The target was antibiotic biosynthesis monooxygenase.

Target sequence: MISRTWHGIVPLEHKQGFEDYLNKTGVSDTMAIQGNRGAYVKIVEQNEWAHFFLCTIWETMDSVNEYAGSNHEIAVTYPEDEQYGLISDPIVIHQEVSSSQNPFI

Starting nanobody, numbered sequentially along the chain: QLQLVESGGGLVQPGGSLRLSCEASGSTSKILAMAWYRQAPGKQRELVAWIYSNDFINYADSVKGRFTISRDNAKNTVYLQMNSLRPEDTAIYYCAARTLGVQFAFAHWGKGTPVTVSS

Modelled complex:
């Protein structure tokens, strides 16, 4: 199985709005793909920023590519990201994981 | 190449109804979701309603209970039934597609269809 973790930050004033937005975009889109095995969001407030981590679990890298394309190391972007002052890590971390490391089982 | 064409916009009185259509043509096999966005003058564009290829449906809170999204797969067409229209629903309504295998989630947009709600 593959773990894919995206990271981005927004100003604290946009934390709640971006959380709702992320649940309707990245979380919904990933979970609509057959090879997806779960998605969850971690949120950490640090200084003046809300840090978001979208953590997704996939059966295979081919399943990841259905979401992210062949350049899967590059973050998926959405049209309204800039409205929230999003600063996205452009590079996305992938890790091979076993089913015992899947937090959804 | 994927093309999206909206229709059904117009002028309507408050409390009235309109039905928007978005026909997709060309490379439609990779569509994950079809969405309606709107942009009012001087405002940022907002996501209104969307329907996934597995028939999951989502709405913005501002339109929930008044708007209904639906799909006719035989025609590659998505509809937005807009009921109980209010002046704040006045906007250009855009159809957009989320396709699989790309890093830009909504790269394909129609030209838009204007909706005006006024007495």
């Amino acid at each position: 199985m593959i773990s894919r973790t995206w990271h981005g930050i927004v100003p604290l004033e946009h934390k709640q709005g971006f959380e709702d937005y992320l649940n309707k975009t990245g979380v919904s889109d990933t979970m609509a793909i057959q090879g997806n095995r779960g998605a969850y969001v971690k949120i950490v407030e640090q200084n003046e920023w809300a840090h978001f981590f979208l953590c997704t679990i996939w059966e295979t890298m081919d399943s990841v590519n259905e979401y992210a394309g062949s350049n899967h190391e590059i973050a998926v972007t959405y049209p309204e990201d800039e409205q929230y002052g999003l600063i996205s890590d452009p590079i996305v971390i992938h890790q091979e994981v076993s089913s015992s490391q899947n937090p959804f089982i | 190449q994927l093309q999206l064409v909206e229709s059904g916009g117009g002028l309507v009185q408050p409390g009235g109804s309109l039905r928007l259509s978005c026909e997709a043509s060309g490379s439609t096999s990779k569509i994950l979701a079809m969405a309606w966005y709107r942009q009012a003058p001087g405002k940022q564009r907002e996501l209104v309603a969307w329907i996934y290829s597995n028939d999951f449906i989502n709405y913005a809170d501002s339109v929930k209970g008044r708007f209904t999204i639906s799909r006719d797969n035989a025609k590659n067409t998505v509809y937005l039934q807009m009921n109980s229209l209010r002046p704040e629903d006045t906007a250009i309504y855009y159809c957009a597609a989320r396709t699989l295998g790309v890093q830009f989630a909504f790269a394909h947009w129609g030209k838009g269809t204007p909706v005006t709600v006024s007495s």

All structures and binding outcomes described here were computed rather than measured.

## Mutant 1: Asn54 and Phe106

The first mutant changed the binder's asparagine 54 and phenylalanine 106 to tryptophan. Asn54, in the CDR2 binding loop, grazed target Ala32, while Phe106, in CDR3, rested against target Tyr78 and Pro79. According to the structural model, the pair sharply decreased binding relative to the starting design, which remained the reference. No reliable bound arrangement emerged, perhaps because one or both tryptophans were too bulky.

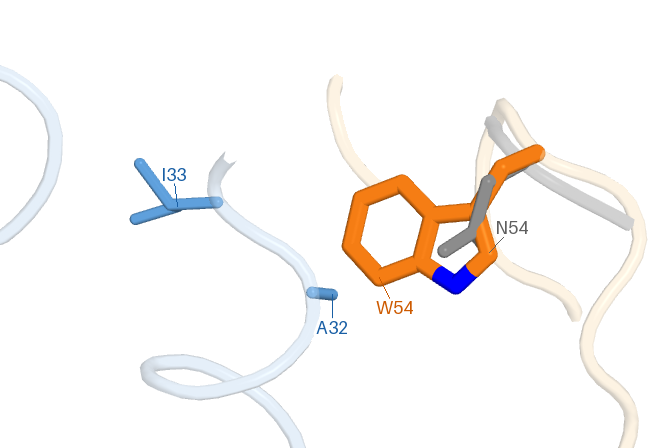
Asparagine 54 (gray, old) to tryptophan (orange, new), overlaid on the reference pose near target Ala32 and Ile33 (blue). These views use one predicted model apiece and draw its polar contacts as dashes; the text goes by what most predictions agree on, which may be fewer bonds.

## Mutant 2: Arg98 and Ala105

In CDR3, arginine 98 went to serine and alanine 105 to leucine. Arg98 formed a salt bridge with target Asp29 and hydrogen-bonded to target Tyr67's backbone. Ala105 paired backbones with target Thr77 and touched Tyr78. I'd call this a heavy loser for predicted binding. The model could not place it confidently, plausibly reflecting a lost charge pair, crowding by leucine, or both.

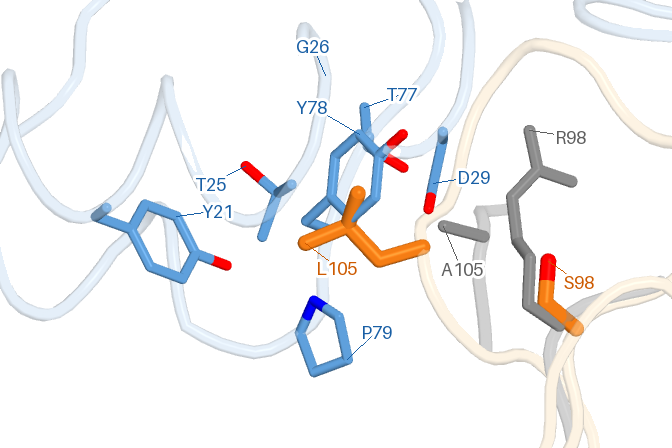
Arginine 98 to serine and alanine 105 to leucine, overlaid on the reference pose near target Asp29, Thr77 and Tyr78.

## Mutant 3: Gln103 and Phe104

Next came glutamine 103 to asparagine and phenylalanine 104 to isoleucine, both in CDR3. Gln103 touched target Ile74 and shared a backbone hydrogen bond with target Thr77, which Phe104 only brushed. With both mutations in place, predicted binding rose, and this became the reference.

Asn103 kept the backbone bond but leaned on target Val76, and binder Leu100 gained contact with target Glu66. The smaller side chains may have let the loop settle more closely.

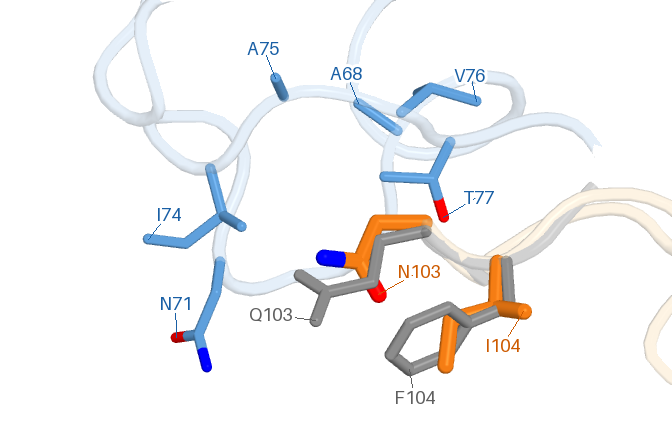
Glutamine 103 to asparagine and phenylalanine 104 to isoleucine, beside target Ile74, Val76 and Thr77.

## Mutant 4: Tyr52 and Gly101

This mutant combined tyrosine 52 to asparagine in CDR2 with glycine 101 to tyrosine in CDR3. Tyr52 lay against target Ser28, Asp29 and Ala32, hydrogen-bonding to the first two. Gly101 paired backbones with target Glu66. In simulations, the mutant bound far less favorably than the reference and found no dependable pose. Asparagine probably could not span tyrosine's contacts, and position 101 may lack room for a ring.

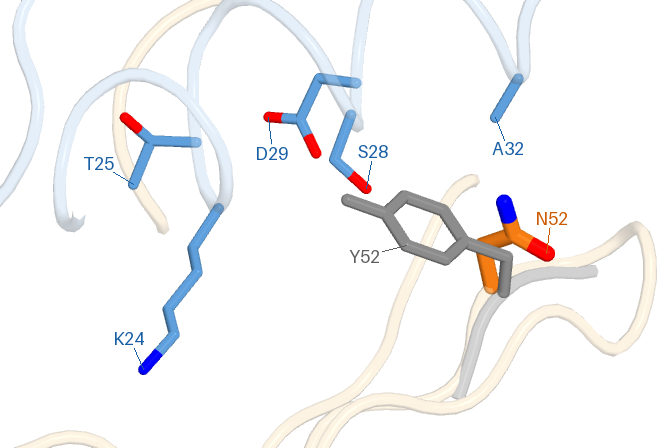
Tyrosine 52 to asparagine, overlaid on the reference pose near target Ser28, Asp29 and Ala32.

## Mutant 5: Leu100 and Val102

Within CDR3, leucine 100 changed to arginine and valine 102 to histidine. Leu100 sat against target Ile33 and Glu66, while Val102 skimmed target Tyr67, Ala68 and Gly69. Introducing the pair was predicted to lower binding.

Arg100 scarcely reached Glu66 despite its opposite charge, and His102 stayed peripheral. Binder Tyr52 lost its hydrogen bond to target Ser28, and Phe106 its packing against target Tyr78. Removing leucine's hydrophobic contact may have loosened the wider interface.

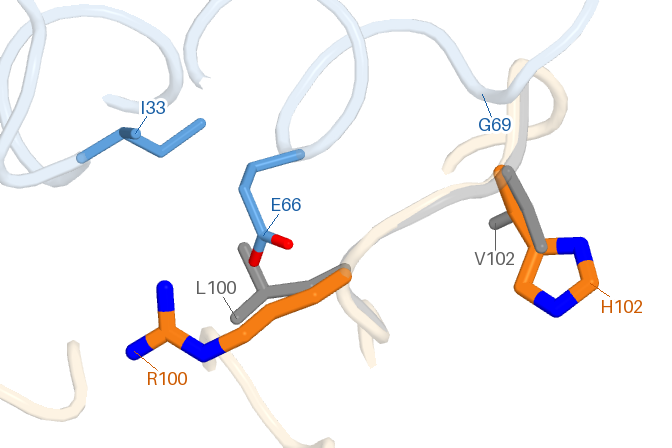
Leucine 100 to arginine and valine 102 to histidine, beside target Ile33, Glu66 and Gly69.

## Mutant 6: Tyr52 and Asn54

Here tyrosine 52 went to serine and asparagine 54 to isoleucine. Tyr52 held the target helix around Asp29, which Asn54 just reached at Ala32. Against the reference, the mutations were predicted to make a poorer binder. The nanobody adopted a different pose, with Ser52 hydrogen-bonding to target Glu80 and Ile54 touching target Tyr21 and Glu80. These contacts apparently did not compensate for the original arrangement.

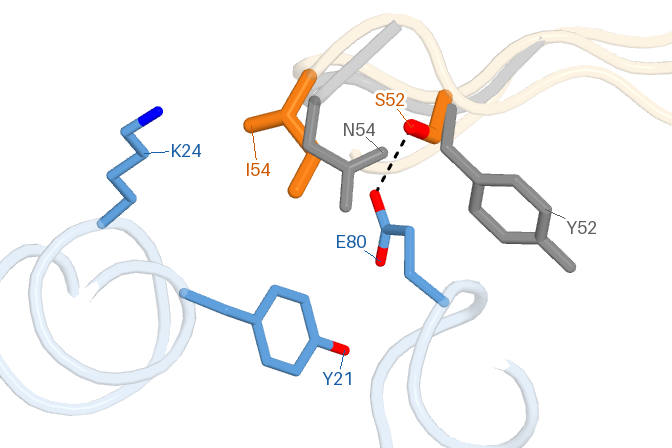
Tyrosine 52 to serine and asparagine 54 to isoleucine near target Tyr21 and Glu80, with the reference overlaid on the mutant's pose.

## Mutant 7: Tyr52 and Asn103

Tyrosine 52 and asparagine 103 both changed to valine. The former bonded to target Ser28 and Asp29, and the latter contacted target Val76 and Thr77. According to the model, binding decreased steeply, with no trustworthy pose. Valine's side chain cannot hydrogen-bond, a likely cost at 52, and its branching might have constrained the backbone at 103.

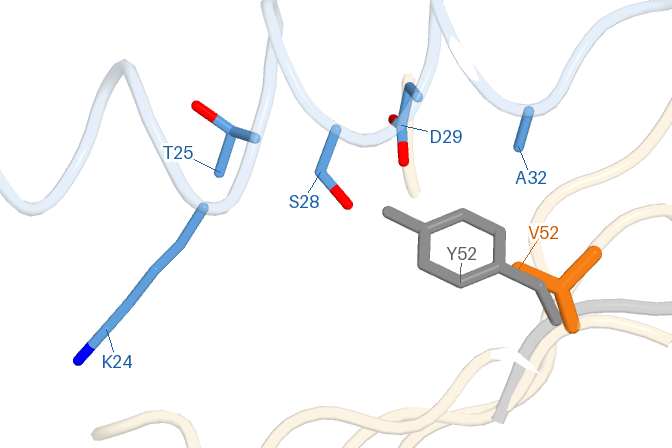
Tyrosine 52 to valine, overlaid on the reference pose near target Ser28 and Asp29.

## Mutant 8: Tyr59 and Val102

This pair was tyrosine 59 to asparagine, in CDR2, and valine 102 to leucine. Tyr59 lightly touched target Lys24, as Val102 did target Tyr67 through Gly69. I'd call it neutral for predicted binding, and it was not carried forward. Both replacements made the same glancing contacts, suggesting that these side chains contributed little.

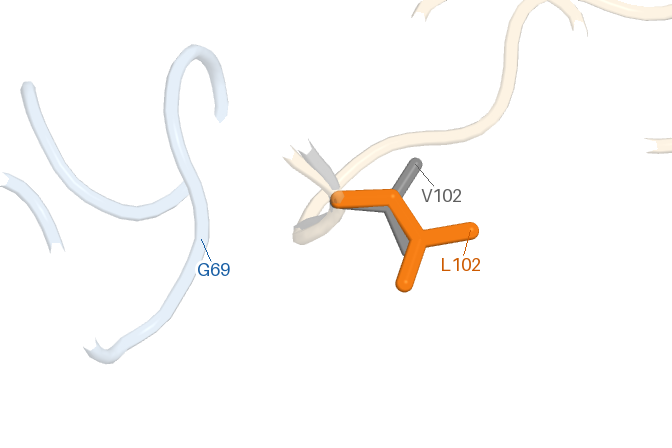
Valine 102 to leucine, beside target Gly69.

## Mutant 9: Asn54 and Val102

Asparagine 54 went to methionine and valine 102 to phenylalanine. The originals brushed target Ala32 and target Tyr67 through Gly69, respectively. With these mutations in place, computed binding fell sharply, and no convincing complex formed. Such faint original contacts do not explain the drop, though larger side chains may have needed unavailable space.

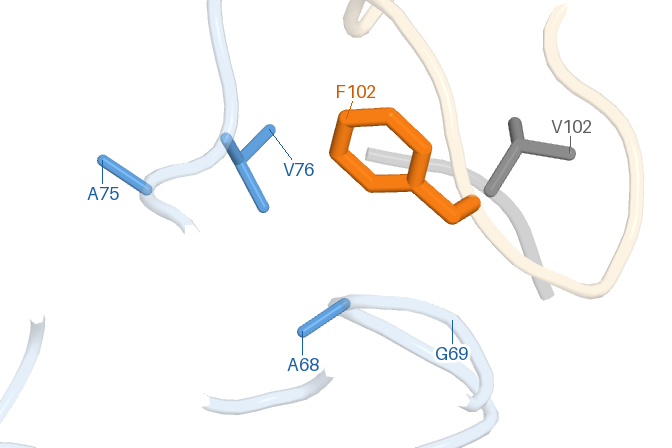
Valine 102 to phenylalanine, overlaid on the reference pose near target Ala68, Gly69 and Val76.

## Mutant 10: Leu32 and Ala105

The mutations were leucine 32 to glutamate, in CDR1, and alanine 105 to phenylalanine. Leu32 nestled against target Asp29, Ala32 and Ile33, and Ala105 against target Thr77 and Tyr78. In simulations, this mutant bound much less favorably than the reference, without a settled pose. Glutamate could have repelled Asp29, while phenylalanine could have pried the paired backbones apart.

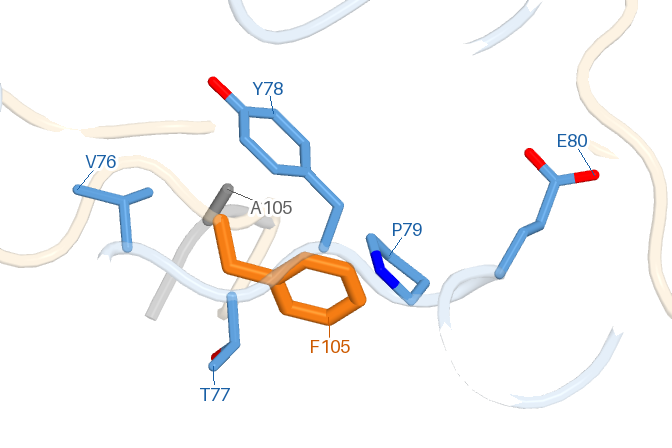
Alanine 105 to phenylalanine, overlaid on the reference pose near target Thr77 and Tyr78.

## Mutant 11: Tyr52 and Phe106

Tyrosine 52 and phenylalanine 106 each changed to threonine. Their rings had covered the target's Asp29 helix and its Tyr78 and Pro79, respectively. Introducing both was predicted to lower binding greatly. The binder's placement became uncertain, probably because small threonines could not replace broad aromatic surfaces.

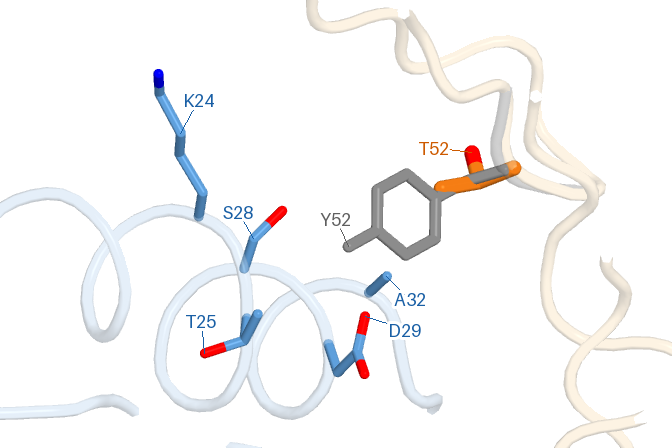
Tyrosine 52 to threonine, overlaid on the reference pose near target Ser28, Asp29 and Ala32.

## Mutant 12: Leu32 and Gly101

Leucine 32 went to valine and glycine 101 to leucine. Leu32 touched target Asp29, Ala32 and Ile33, and Gly101 bonded to target Glu66's backbone. Against the reference, the result was predicted to be a far poorer binder, with no clear pose. Valine may have fallen short of the helix, or the loop may have needed glycine's flexibility.

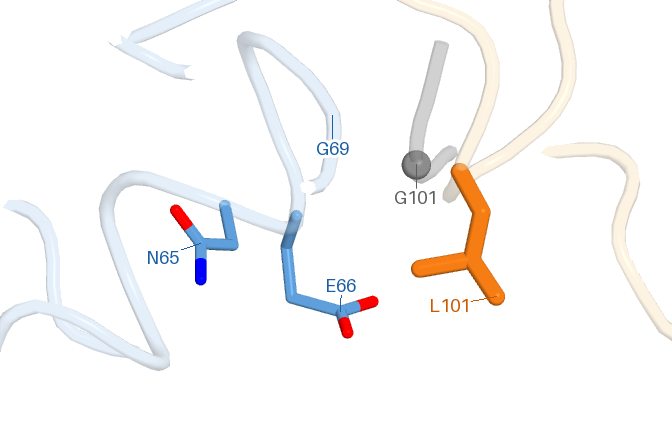
Glycine 101 to leucine, overlaid on the reference pose near target Asn65, Glu66 and Gly69.

## Mutant 13: Ile104 and Phe106

This mutant returned isoleucine 104 to phenylalanine and changed phenylalanine 106 to tyrosine. Ile104 grazed target Thr77, and Phe106 lay on target Tyr78 and Pro79. According to the structural model, binding increased, making this the new reference.

Both replacements kept the same partners, so the contacts do not explain the gain. Tyrosine preserved the kind of ring that stacks well on proline, and its hydroxyl may have suited a partly exposed position.

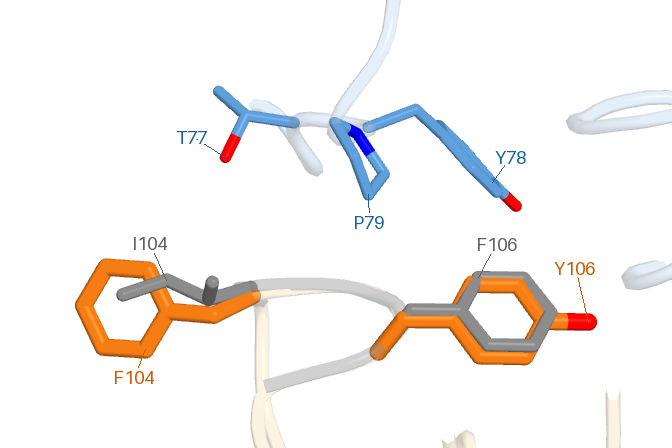
Isoleucine 104 to phenylalanine and phenylalanine 106 to tyrosine, beside target Thr77, Tyr78 and Pro79.

## Mutant 14: Asn103 and Ala105

Asparagine 103 and alanine 105 both went to aspartate. Each had hydrogen-bonded through its backbone to target Thr77. I'd call the pair a major loser for modelled binding. No reliable pose remained, possibly because burying negative charges against target Val76 and Tyr78 meant shedding water without gaining a charge partner.

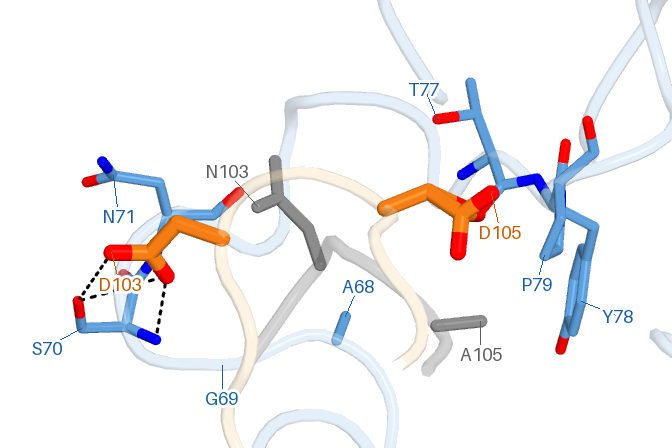
Asparagine 103 and alanine 105 to aspartate, beside target Thr77, Tyr78 and Pro79.

## Mutant 15: Leu32 and Tyr52

Next were leucine 32 to isoleucine and tyrosine 52 to phenylalanine. Leu32 touched target Ala32 and Ile33, while Tyr52 hydrogen-bonded to target Ser28 and Asp29. With both in place, predicted binding plunged, and the pose was unresolved. Phenylalanine lacks only tyrosine's hydroxyl, which suggests those hydrogen bonds mattered, although isoleucine's different branching could also be responsible.

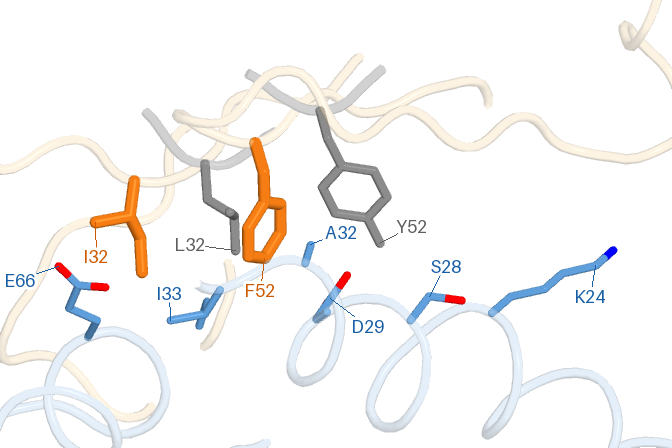
Leucine 32 to isoleucine and tyrosine 52 to phenylalanine, beside target Ser28, Asp29 and Ile33.

## Mutant 16: Tyr52 and Ala105

Tyrosine 52 changed to arginine and alanine 105 to tyrosine. Tyr52 gripped the target's Asp29 helix, and Ala105 adjoined target Thr77 and Tyr78. The simulated mutant bound far less favorably than the reference and could not be placed with confidence. Arginine can pair with aspartate, but its geometry may have been unsuitable, or bulk at 105 may have outweighed any benefit.

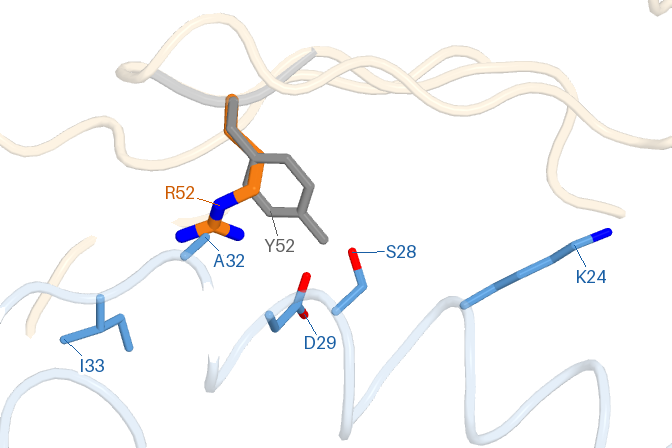
Tyrosine 52 to arginine, overlaid on the reference pose near target Ser28 and Asp29.

## Mutant 17: Val102 and Ala105

Valine 102 went to isoleucine and alanine 105 to serine. Val102 skirted target Tyr67 through Gly69, while Ala105 bonded to target Thr77 and touched Tyr78. Introducing them was predicted to lower binding substantially. Both replacements retained those contacts, leaving no obvious cause. One possibility is that serine's hydroxyl sat poorly in a snug space suited to a methyl group.

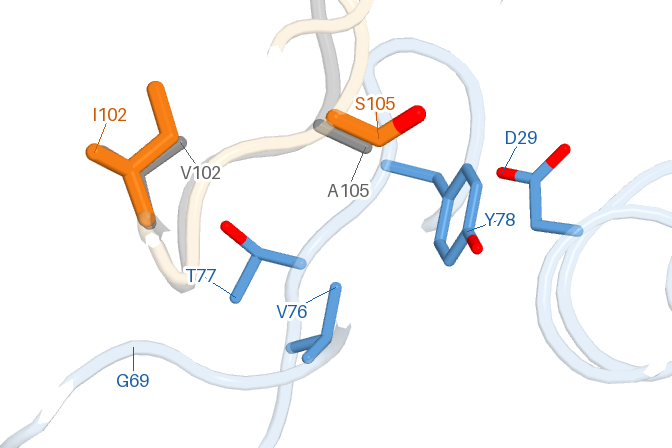
Valine 102 to isoleucine and alanine 105 to serine, beside target Gly69, Thr77 and Tyr78.

## Mutant 18: Lys30 and Asn103

Lysine 30, in CDR1, and asparagine 103 both changed to arginine. Lys30 had no lasting target contact, while Asn103 touched target Val76 and paired backbones with Thr77. Against the reference, the pair was predicted to make a better binder, and it was carried forward.

Arg30 formed a salt bridge with target Glu66. Arg103 kept the backbone bond and spanned both target Ile74 and Val76. Arginine offers a charged tip and a long hydrocarbon stem, so the new charge pair, the broader packing or both could have helped.

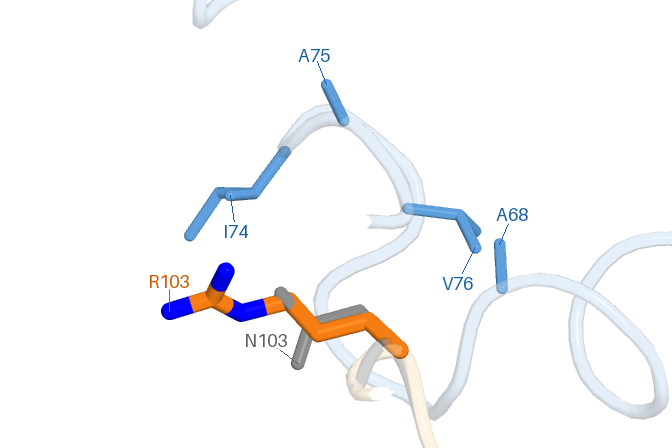
Asparagine 103 to arginine, beside target Ile74 and Val76.

## Mutant 19: Tyr52 and Tyr106

Tyrosine 52 went to tryptophan and tyrosine 106 to glutamine. Tyr52 still bonded to target Ser28 and Asp29, and Tyr106 rested on target Pro79. According to the model, binding decreased sharply, leaving no credible pose. Tryptophan probably could not reproduce the hydroxyl's bonds, and glutamine offered the proline no ring.

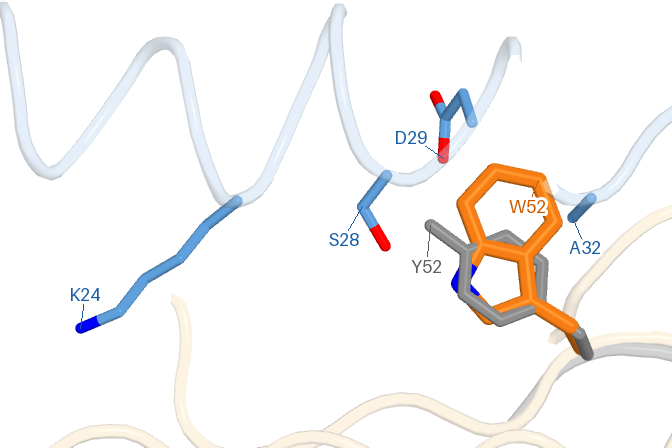
Tyrosine 52 to tryptophan, overlaid on the reference pose near target Ser28, Asp29 and Ala32.

## What the target wants

Mutant 18 was the best design overall, with a confidently modelled interface and far better predicted binding than the start. Its net mutations were lysine 30 to arginine, glutamine 103 to arginine and phenylalanine 106 to tyrosine.

Final sequence: QLQLVESGGGLVQPGGSLRLSCEASGSTSRILAMAWYRQAPGKQRELVAWIYSNDFINYADSVKGRFTISRDNAKNTVYLQMNSLRPEDTAIYYCAARTLGVRFAYAHWGKGTPVTVSS

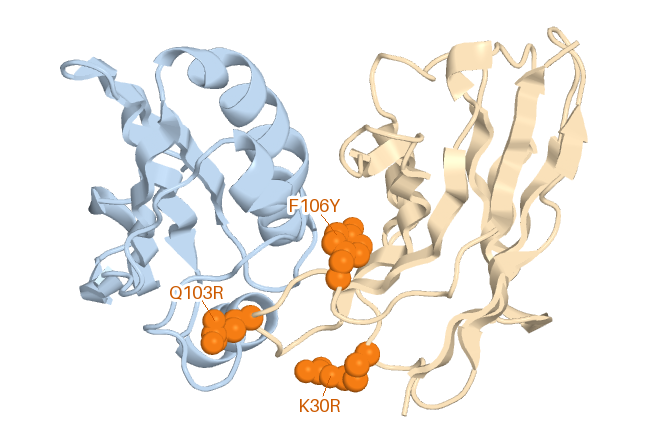
The final complex, with the target pale blue, the binder pale orange and side chains that differ from the start as orange spheres.

Because mutations came in pairs, preferences at single positions are inferences. At the target's Asp29 helix, the predictions favored a binder with Tyr52's ring and hydroxyl, Arg98's positive charge, and leucines at 32 and 100 against target Ile33. At target Glu66, they favored Arg30 for a salt bridge and Gly101 for a close backbone approach.

Along the target loop from Ile74 to Pro79, they favored backbone bonds from binder positions 103 and 105, with a long arginine at 103, a small alanine at 105 and a single aromatic ring at 106. The binder's unmutated framework completed the interface: Trp50 met target Lys24, Trp109 met Pro79, Tyr37 and Leu47 met Glu80, and Gln44 and Arg45 met Gln83.

The predictions argued against replacing Tyr52, enlarging Gly101 or Ala105, or putting acidic side chains at binder positions 32, 103 or 105. Every mutant that did so was predicted to bind more weakly.